The target is a caspase family protein from the Terrabacteria group.

Target sequence: MPALENAHALIVGIANYQKINPLPATVLKDAQDIYNLLVSPNYGGYVPDNVQLLLDSQATQANLREALSSIAQKSDVDSSVVIYISSHGGQVDFGPHAGEYLLPVDADCTSGTSLAETAIAGTDFTEALRAIPARKLVVIFDCCHARGIGQPEHPGHRVLPHSQCHWLLVLP

Starting minibinder sequence: MKKLKFNLAGSEIEIFPFEDDDDDSFLVIKIIKSDGQSEEQRRRFLKIVVKLVSKWIITDSFEVLVEFLEEYQ

Folding the sequences together gives this model.
């Protein structure tokens, strides 16, 4: 009947980055609208205490890692989990930290090392998802059509629109 | 499993499993927004997405998901 008390969600919307060019404000509005729909008795019916909303300044690397860990700890095999993400991705081309990254609000792209240290590696994100015991898990990547993304291009790393972040789900 | 594509209220969604394991109910949804989408169309779209997720959670069936989405084509 209501799997609602055993339904969890993480909703992430990041537009106003600290050190990276912003995404459109609709990123934040859409994340808020998803939250409102999930906790609405007429739609999602989620218990608000089981739904985490991380917008802009709230969506730091530390908070994102903790939110993913919290869902894994609170969930069981009968849980359902929804993870909604609208943000930049990143890529490091060479070296020991080469790979794809989810970019928190406090991501620092001034070097490949700083990007690797301040972001969430795609492999780490995939492992966090696999650590969630819930049998029913939905990951939603919401792609902003980001006109005029003038991402600084630095040797060995770059910022990618989130629309390309399906590669963050690394498969063996 | 192959990637499924649908157009809902002016936005496109792609749906595919996280892994090709029938015992693992990972679902990945990629949303591609339209440039011309009004605020009201966007709000309607998000309502459909939440209903879709709720339907899948209850039924755990891709066939039911396909039937649900075809009602919005």

All structures and binding outcomes here are computed predictions, not measurements.

## Step 1: An arginine on the helix

The first swaps are F16→V/R42→A. In the binder, F16 has no lasting target contact, while R42 reaches from the helix to form salt bridges with target D30 and D142.

Predicted affinity is lower, so the starting design remains the baseline. Neither new residue holds a contact. Losing a positive charge beside the aspartates is the likely cost, though the F16 swap may contribute.

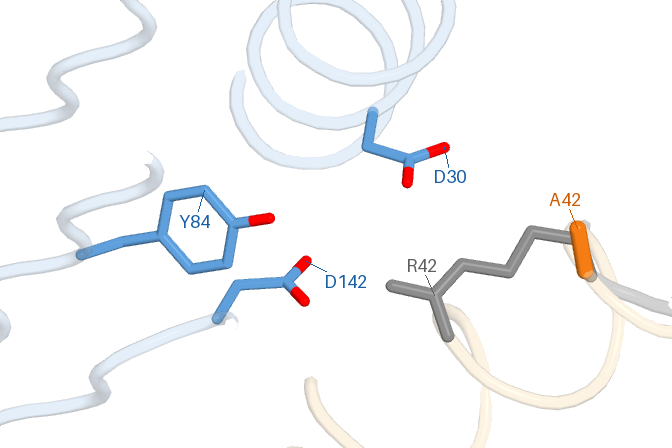
Binder R42→A, with the old side chain in gray, the new one in orange, and target D30, Y84 and D142 in blue. Throughout, dashed lines are the polar contacts of just the one model drawn; the text follows the consensus of the predictions, so the two can differ.

## Step 2: Peripheral polar residues

Next comes D35→H/S54→T. Binder loop residue D35 rests against target H145, and S54 on the helix grazes target Y43.

Predicted affinity hardly moves, and the baseline stays. The histidine only brushes target C144 and R147, and the threonine G44 and Y46. Such light contacts probably count for little.

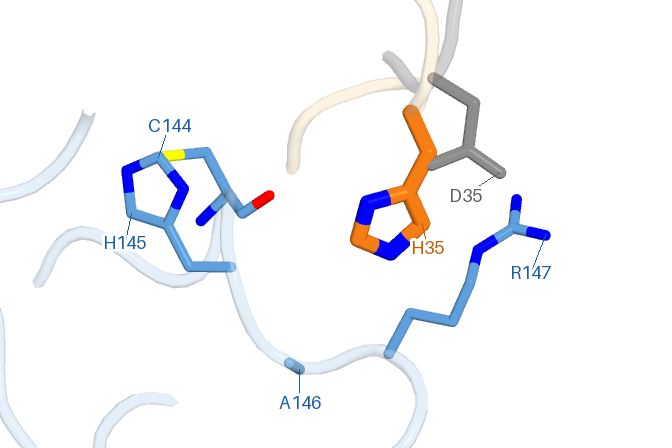
Binder D35→H beside target C144, H145 and R147.

## Step 3: Along the pairing strand

V28→E/K33→R changes the binder's third strand, which pairs with a target strand through backbone hydrogen bonds. V28 contacts target F141 and L169, while K33 forms a salt bridge with target D30.

Predicted affinity is higher, and both swaps enter the baseline. E28 keeps the contact with target F141 but loses L169. R33 bridges target D30 and D142 and lies against C144, while binder R42 gives up its D142 bridge. Arginine's broad charged tip plausibly spans the aspartates better than lysine can, but neither swap is tested alone.

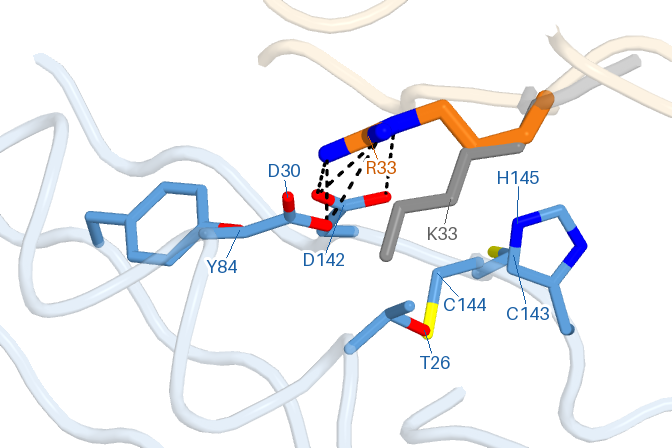
Binder K33→R among target D30, D142 and C144.

## Step 4: Charged residues in strand and loop

With R33→A/D60→F, both starting residues make salt bridges: binder R33 to target D30 and D142, and binder D60 to target K136.

The pair is dropped, as predicted affinity is much lower. A33 still touches target C144 and gains a backbone hydrogen bond to R147, and F60 leans on target K136. Binder R42 regains target D142, which apparently cannot make up for the missing bridges.

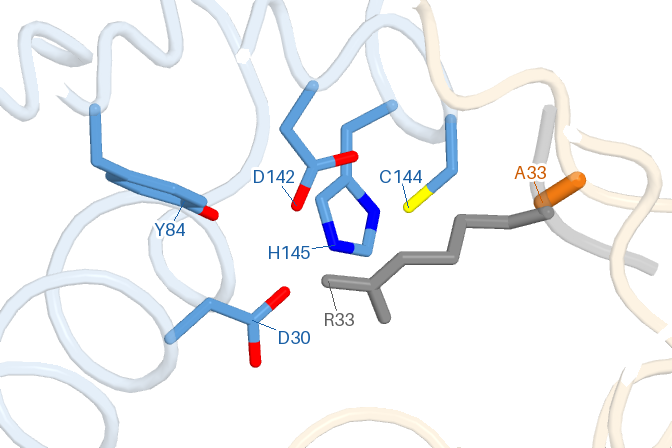
Binder R33→A near target D30, D142 and C144.

## Step 5: Tyrosine and arginine

R33→Y/T59→R replaces the same aspartate-bridging arginine, along with a binder loop threonine that skims target K136.

Predicted affinity falls far below the baseline. The variant cannot be placed reliably on the target, so its contacts are unknown. Loss of the arginine's bridges is a reasonable guess at the cause.

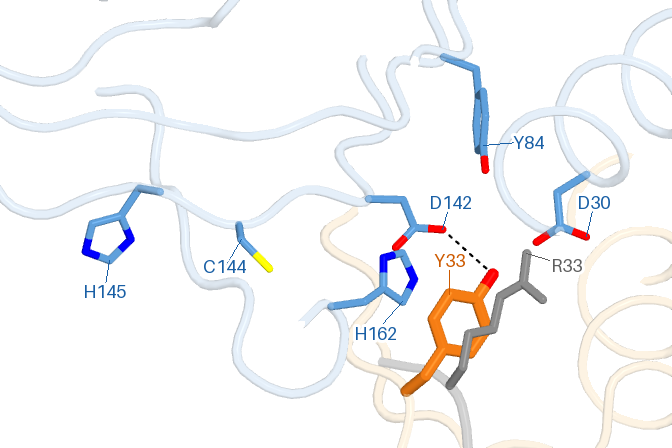
The site of binder R33→Y, with target D30, D142 and C144.

## Step 6: Larger side chains on strand and helix

In I31→Y/V53→L, binder I31 sits against target I140 and D142, with backbone hydrogen bonds to F141 and C143. Binder V53 touches target V82.

The result is much lower predicted affinity, and neither swap is kept. The old contacts survive, while Y31 adds target Y84 and L53 adds target I140, so the contacts do not explain the drop. Crowding by the larger side chains is one possibility.

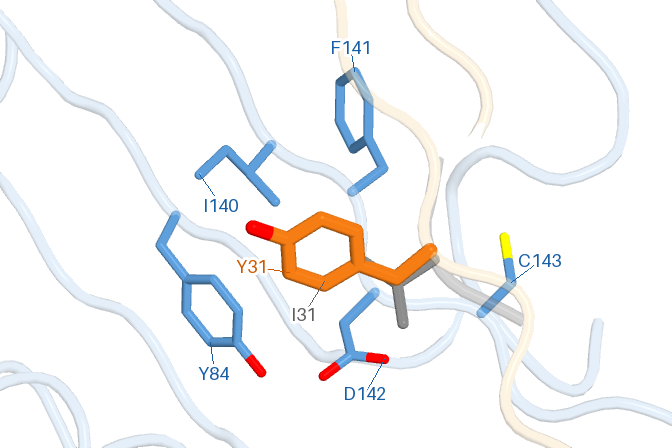
Binder I31→Y alongside target Y84, I140 and D142.

## Step 7: At the rim

F18→M/Q37→I alters binder residues that only graze the target, at P172 and H145 respectively.

Predicted affinity is essentially unchanged, so the baseline stands. Neither replacement makes a persistent contact, suggesting that those glancing interactions matter little in this design.

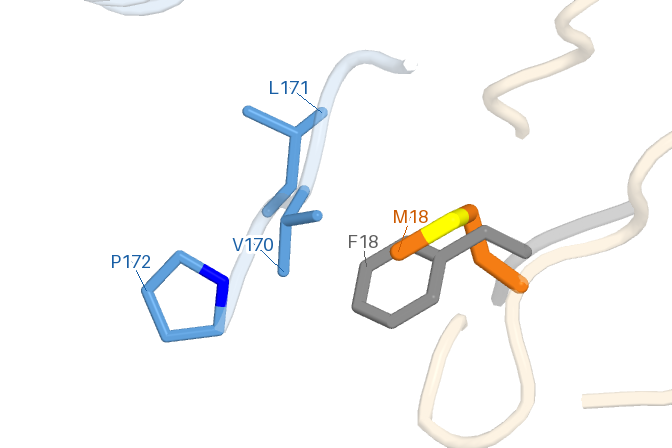
Binder F18→M near target V170, L171 and P172.

## Step 8: Adding hydroxyl groups

The swaps are E28→T/L46→Y. Binder E28 contacts target F141, and L46 lies against D30 and I34 on a target helix.

Predicted affinity comes out far lower, and the pair is discarded. T28 retains target F141, and Y46 adds hydrogen bonds to target D30 and D142. Elsewhere, binder K47 loses its hydrogen bond to target Y43, and binder V50 loses target L38. The bulky ring may displace the binder helix, although T28 could share the blame.

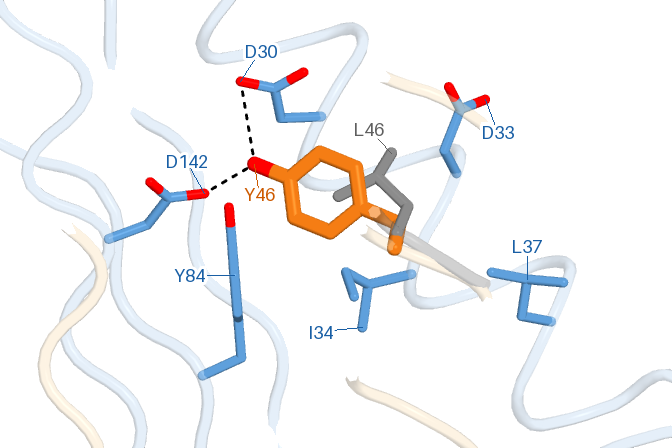
Binder L46→Y among target D30, I34 and D142.

## Step 9: A pair of glutamates

R33→E/D60→E reverses the binder charge facing target D30 and D142, and lengthens the acid paired with target K136.

Lower predicted affinity leaves the baseline in place. E60 keeps its salt bridge, but E33 merely brushes target C144 and R147, pointing to the lost arginine bridges as the cause. The contacts leave unclear why the drop is milder than in step 4.

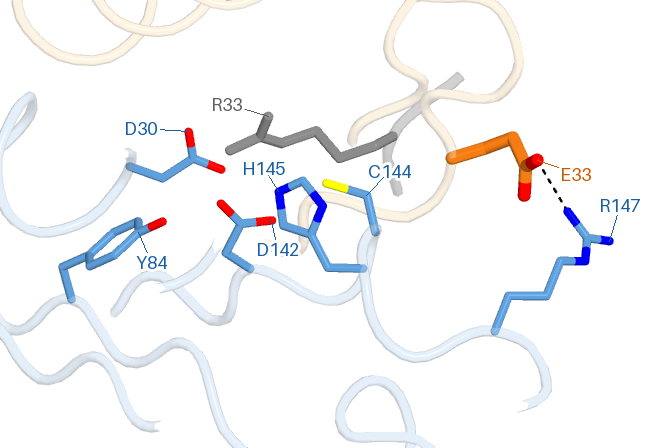
Binder R33→E with target D30, D142, C144 and R147.

## Step 10: Further along the helix

K51→E/W56→F changes a binder lysine resting on target Y43 and a tryptophan covering target K136, L137 and V138.

There is no appreciable change in predicted affinity, and neither swap is adopted. E51 stays against target Y43 and adds a hydrogen bond to it. F56 keeps target K136 and V138, so a smaller ring seems adequate.

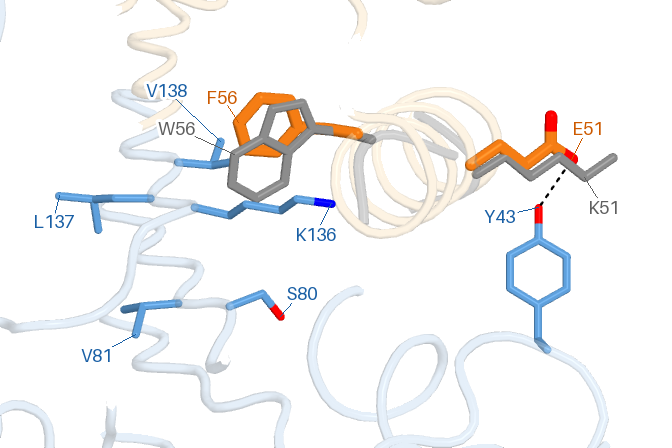
Binder K51→E/W56→F beside target Y43, K136, L137 and V138.

## Step 11: Leucine and glutamine

R33→L/I58→Q replaces the binder's bridge to target D30 and D142, plus a helix isoleucine in faint contact with target K136.

Predicted affinity is sharply lower, so the baseline holds. Q58 remains peripheral, L33 scarcely reaches target D142, and binder I31 loses its backbone bond to target C143. A hydrocarbon side chain is probably a poor partner for this acidic patch.

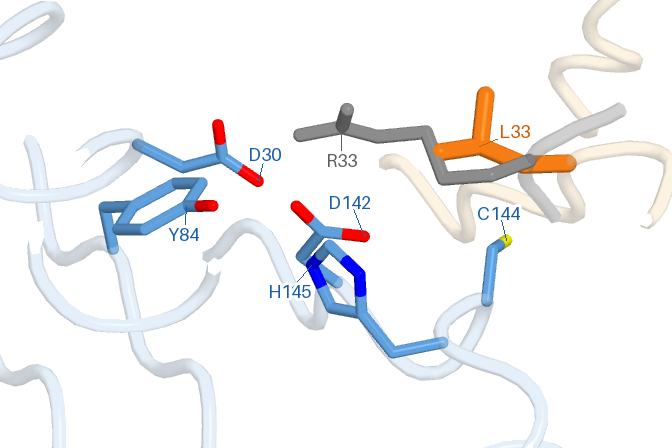
Binder R33→L near target D30, D142 and C144.

## Step 12: Glycine and proline

In D23→G/D60→P, binder D23 has no sustained target contact, while D60 forms the salt bridge with target K136.

This pair gives higher predicted affinity and becomes the baseline. P60 rests against target K136 without a charge pair. Elsewhere, binder M1 gains target L168, while binder F26 touches target W167 and binder E28 hydrogen-bonds to that residue's backbone. Altered backbone flexibility or reduced negative charge may help the binder settle, but the swaps' contributions cannot be separated.

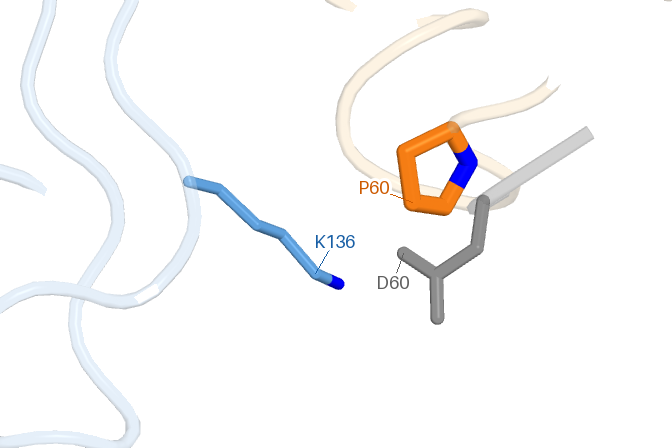
Binder D60→P next to target K136.

## Step 13: The helix face

Next is R42→Y/V49→L. Binder R42 now bridges target D30 and D33, close to the like-charged target K29. Binder V49 just reaches target I140.

Predicted affinity is lower, and the swaps are set aside. Y42 contacts target D30 and C144 and hydrogen-bonds to D142, while L49 sits more firmly on target I140. However, R42's bridges are gone and binder R33 loses its bridge to target D30, which probably outweighs those gains.

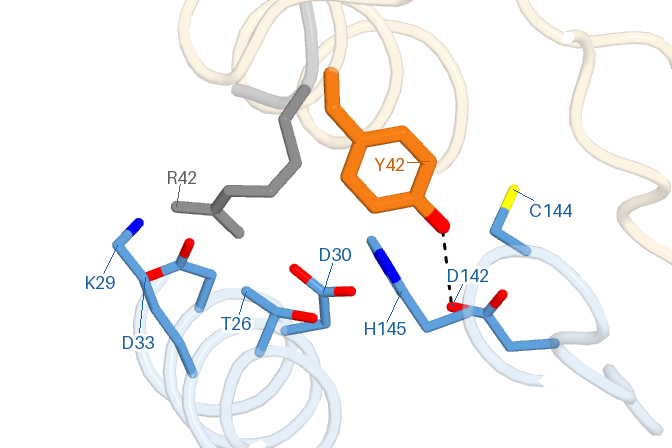
Binder R42→Y among target K29, D30, D33 and D142.

## Step 14: Mid-strand and the following loop

I29→K/S34→Y changes binder I29, which lies against target I140 and pairs its backbone with V139 and F141. Binder S34 has no regular target partner.

Predicted affinity is far lower than the baseline's, and no trustworthy bound arrangement emerges. Burying lysine's charge on a hydrophobic surface could be responsible, but that remains conjecture.

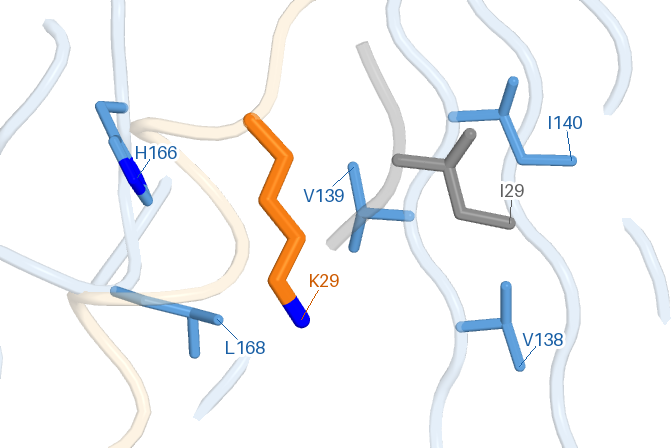
Binder I29→K, overlaid on the earlier design's pose, with target V138, V139 and I140.

## Step 15: A pair of leucines

I31→L/K51→L revisits the binder isoleucine against target I140 and D142, and the lysine against target Y43.

Predicted affinity stays about level, and the baseline is retained. Both leucines preserve those contacts, and L31 keeps its backbone bonds. Together with step 6, this suggests that position 31 accepts a similarly sized aliphatic residue more readily than tyrosine.

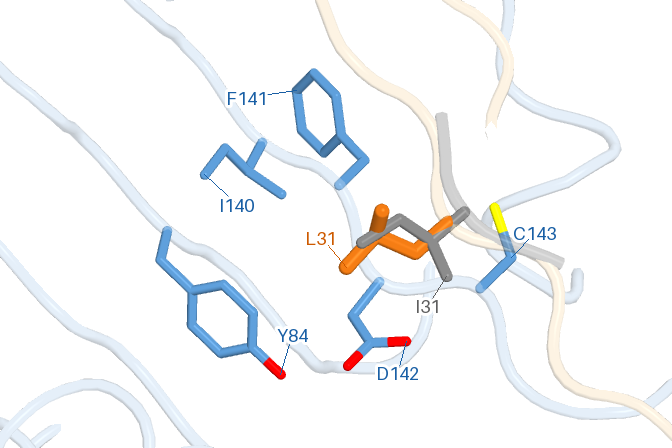
Binder I31→L beside target I140, F141, D142 and C143.

## Step 16: Phenylalanine and threonine

In L27→F/I57→T, both original binder residues touch target V138. L27 also pairs with the target backbone at L137 and V139, and I57 contacts target S80.

With predicted affinity about the same, neither swap is carried forward. F27 preserves the leucine's contacts. T57 shifts to target L4 and Y46, hydrogen-bonding to the latter, which may offset the packing it gives up.

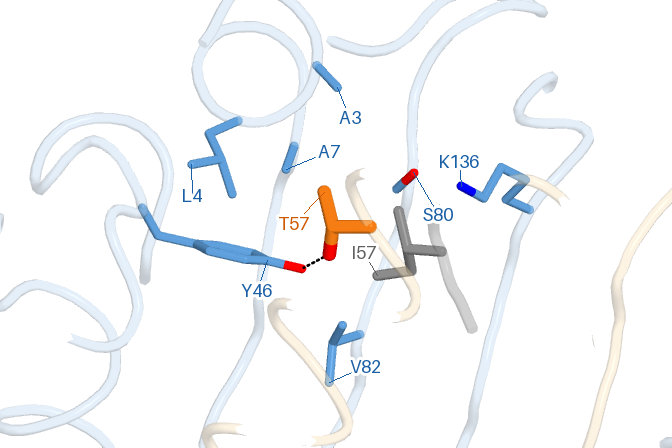
Binder I57→T with target L4, Y46, S80 and K136.

## What the predictions favor

The best design comes from step 12 and carries D23→G/V28→E/K33→R/D60→P. Its predicted affinity is much higher than the starting design's, and its interface is modelled with confidence.

Final sequence: MKKLKFNLAGSEIEIFPFEDDDGDSFLEIKIIRSDGQSEEQRRRFLKIVVKLVSKWIITPSFEVLVEFLEEYQ

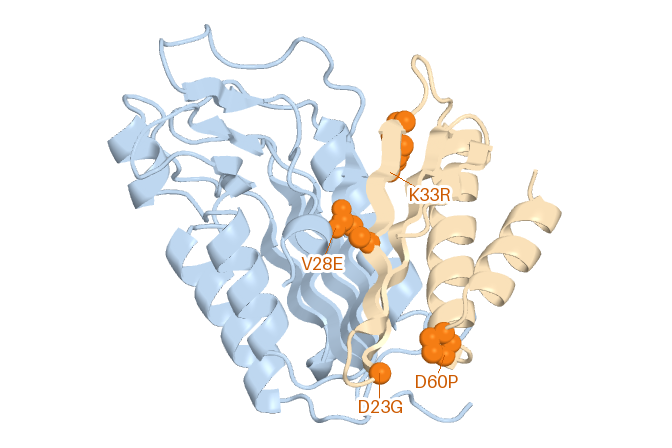
The final complex, with the target in pale blue, the binder in pale orange, and side chains changed from the start as orange spheres.

The predictions favor a binder strand that pairs through positions 25, 27, 29 and 31 with the target backbone from R135 to C143. Hydrophobic side chains suit target V138 and I140: leucine or phenylalanine at binder position 27, isoleucine at 29, and isoleucine or leucine at 31. Binder arginines at 33 and 42 suit the acidic patch of target D30, D33 and D142, and every variant replacing either arginine has lower predicted affinity.

Binder G23, E28 and P60 belong to the favored combination, with E28 hydrogen-bonding to the target's H166–L168 stretch, though none is tested alone. Binder positions 51, 56 and 57 appear more tolerant. The paired swaps argue against removing those arginines, putting lysine at 29, or fitting tyrosine at 31 or 46, even where the model shows added contacts.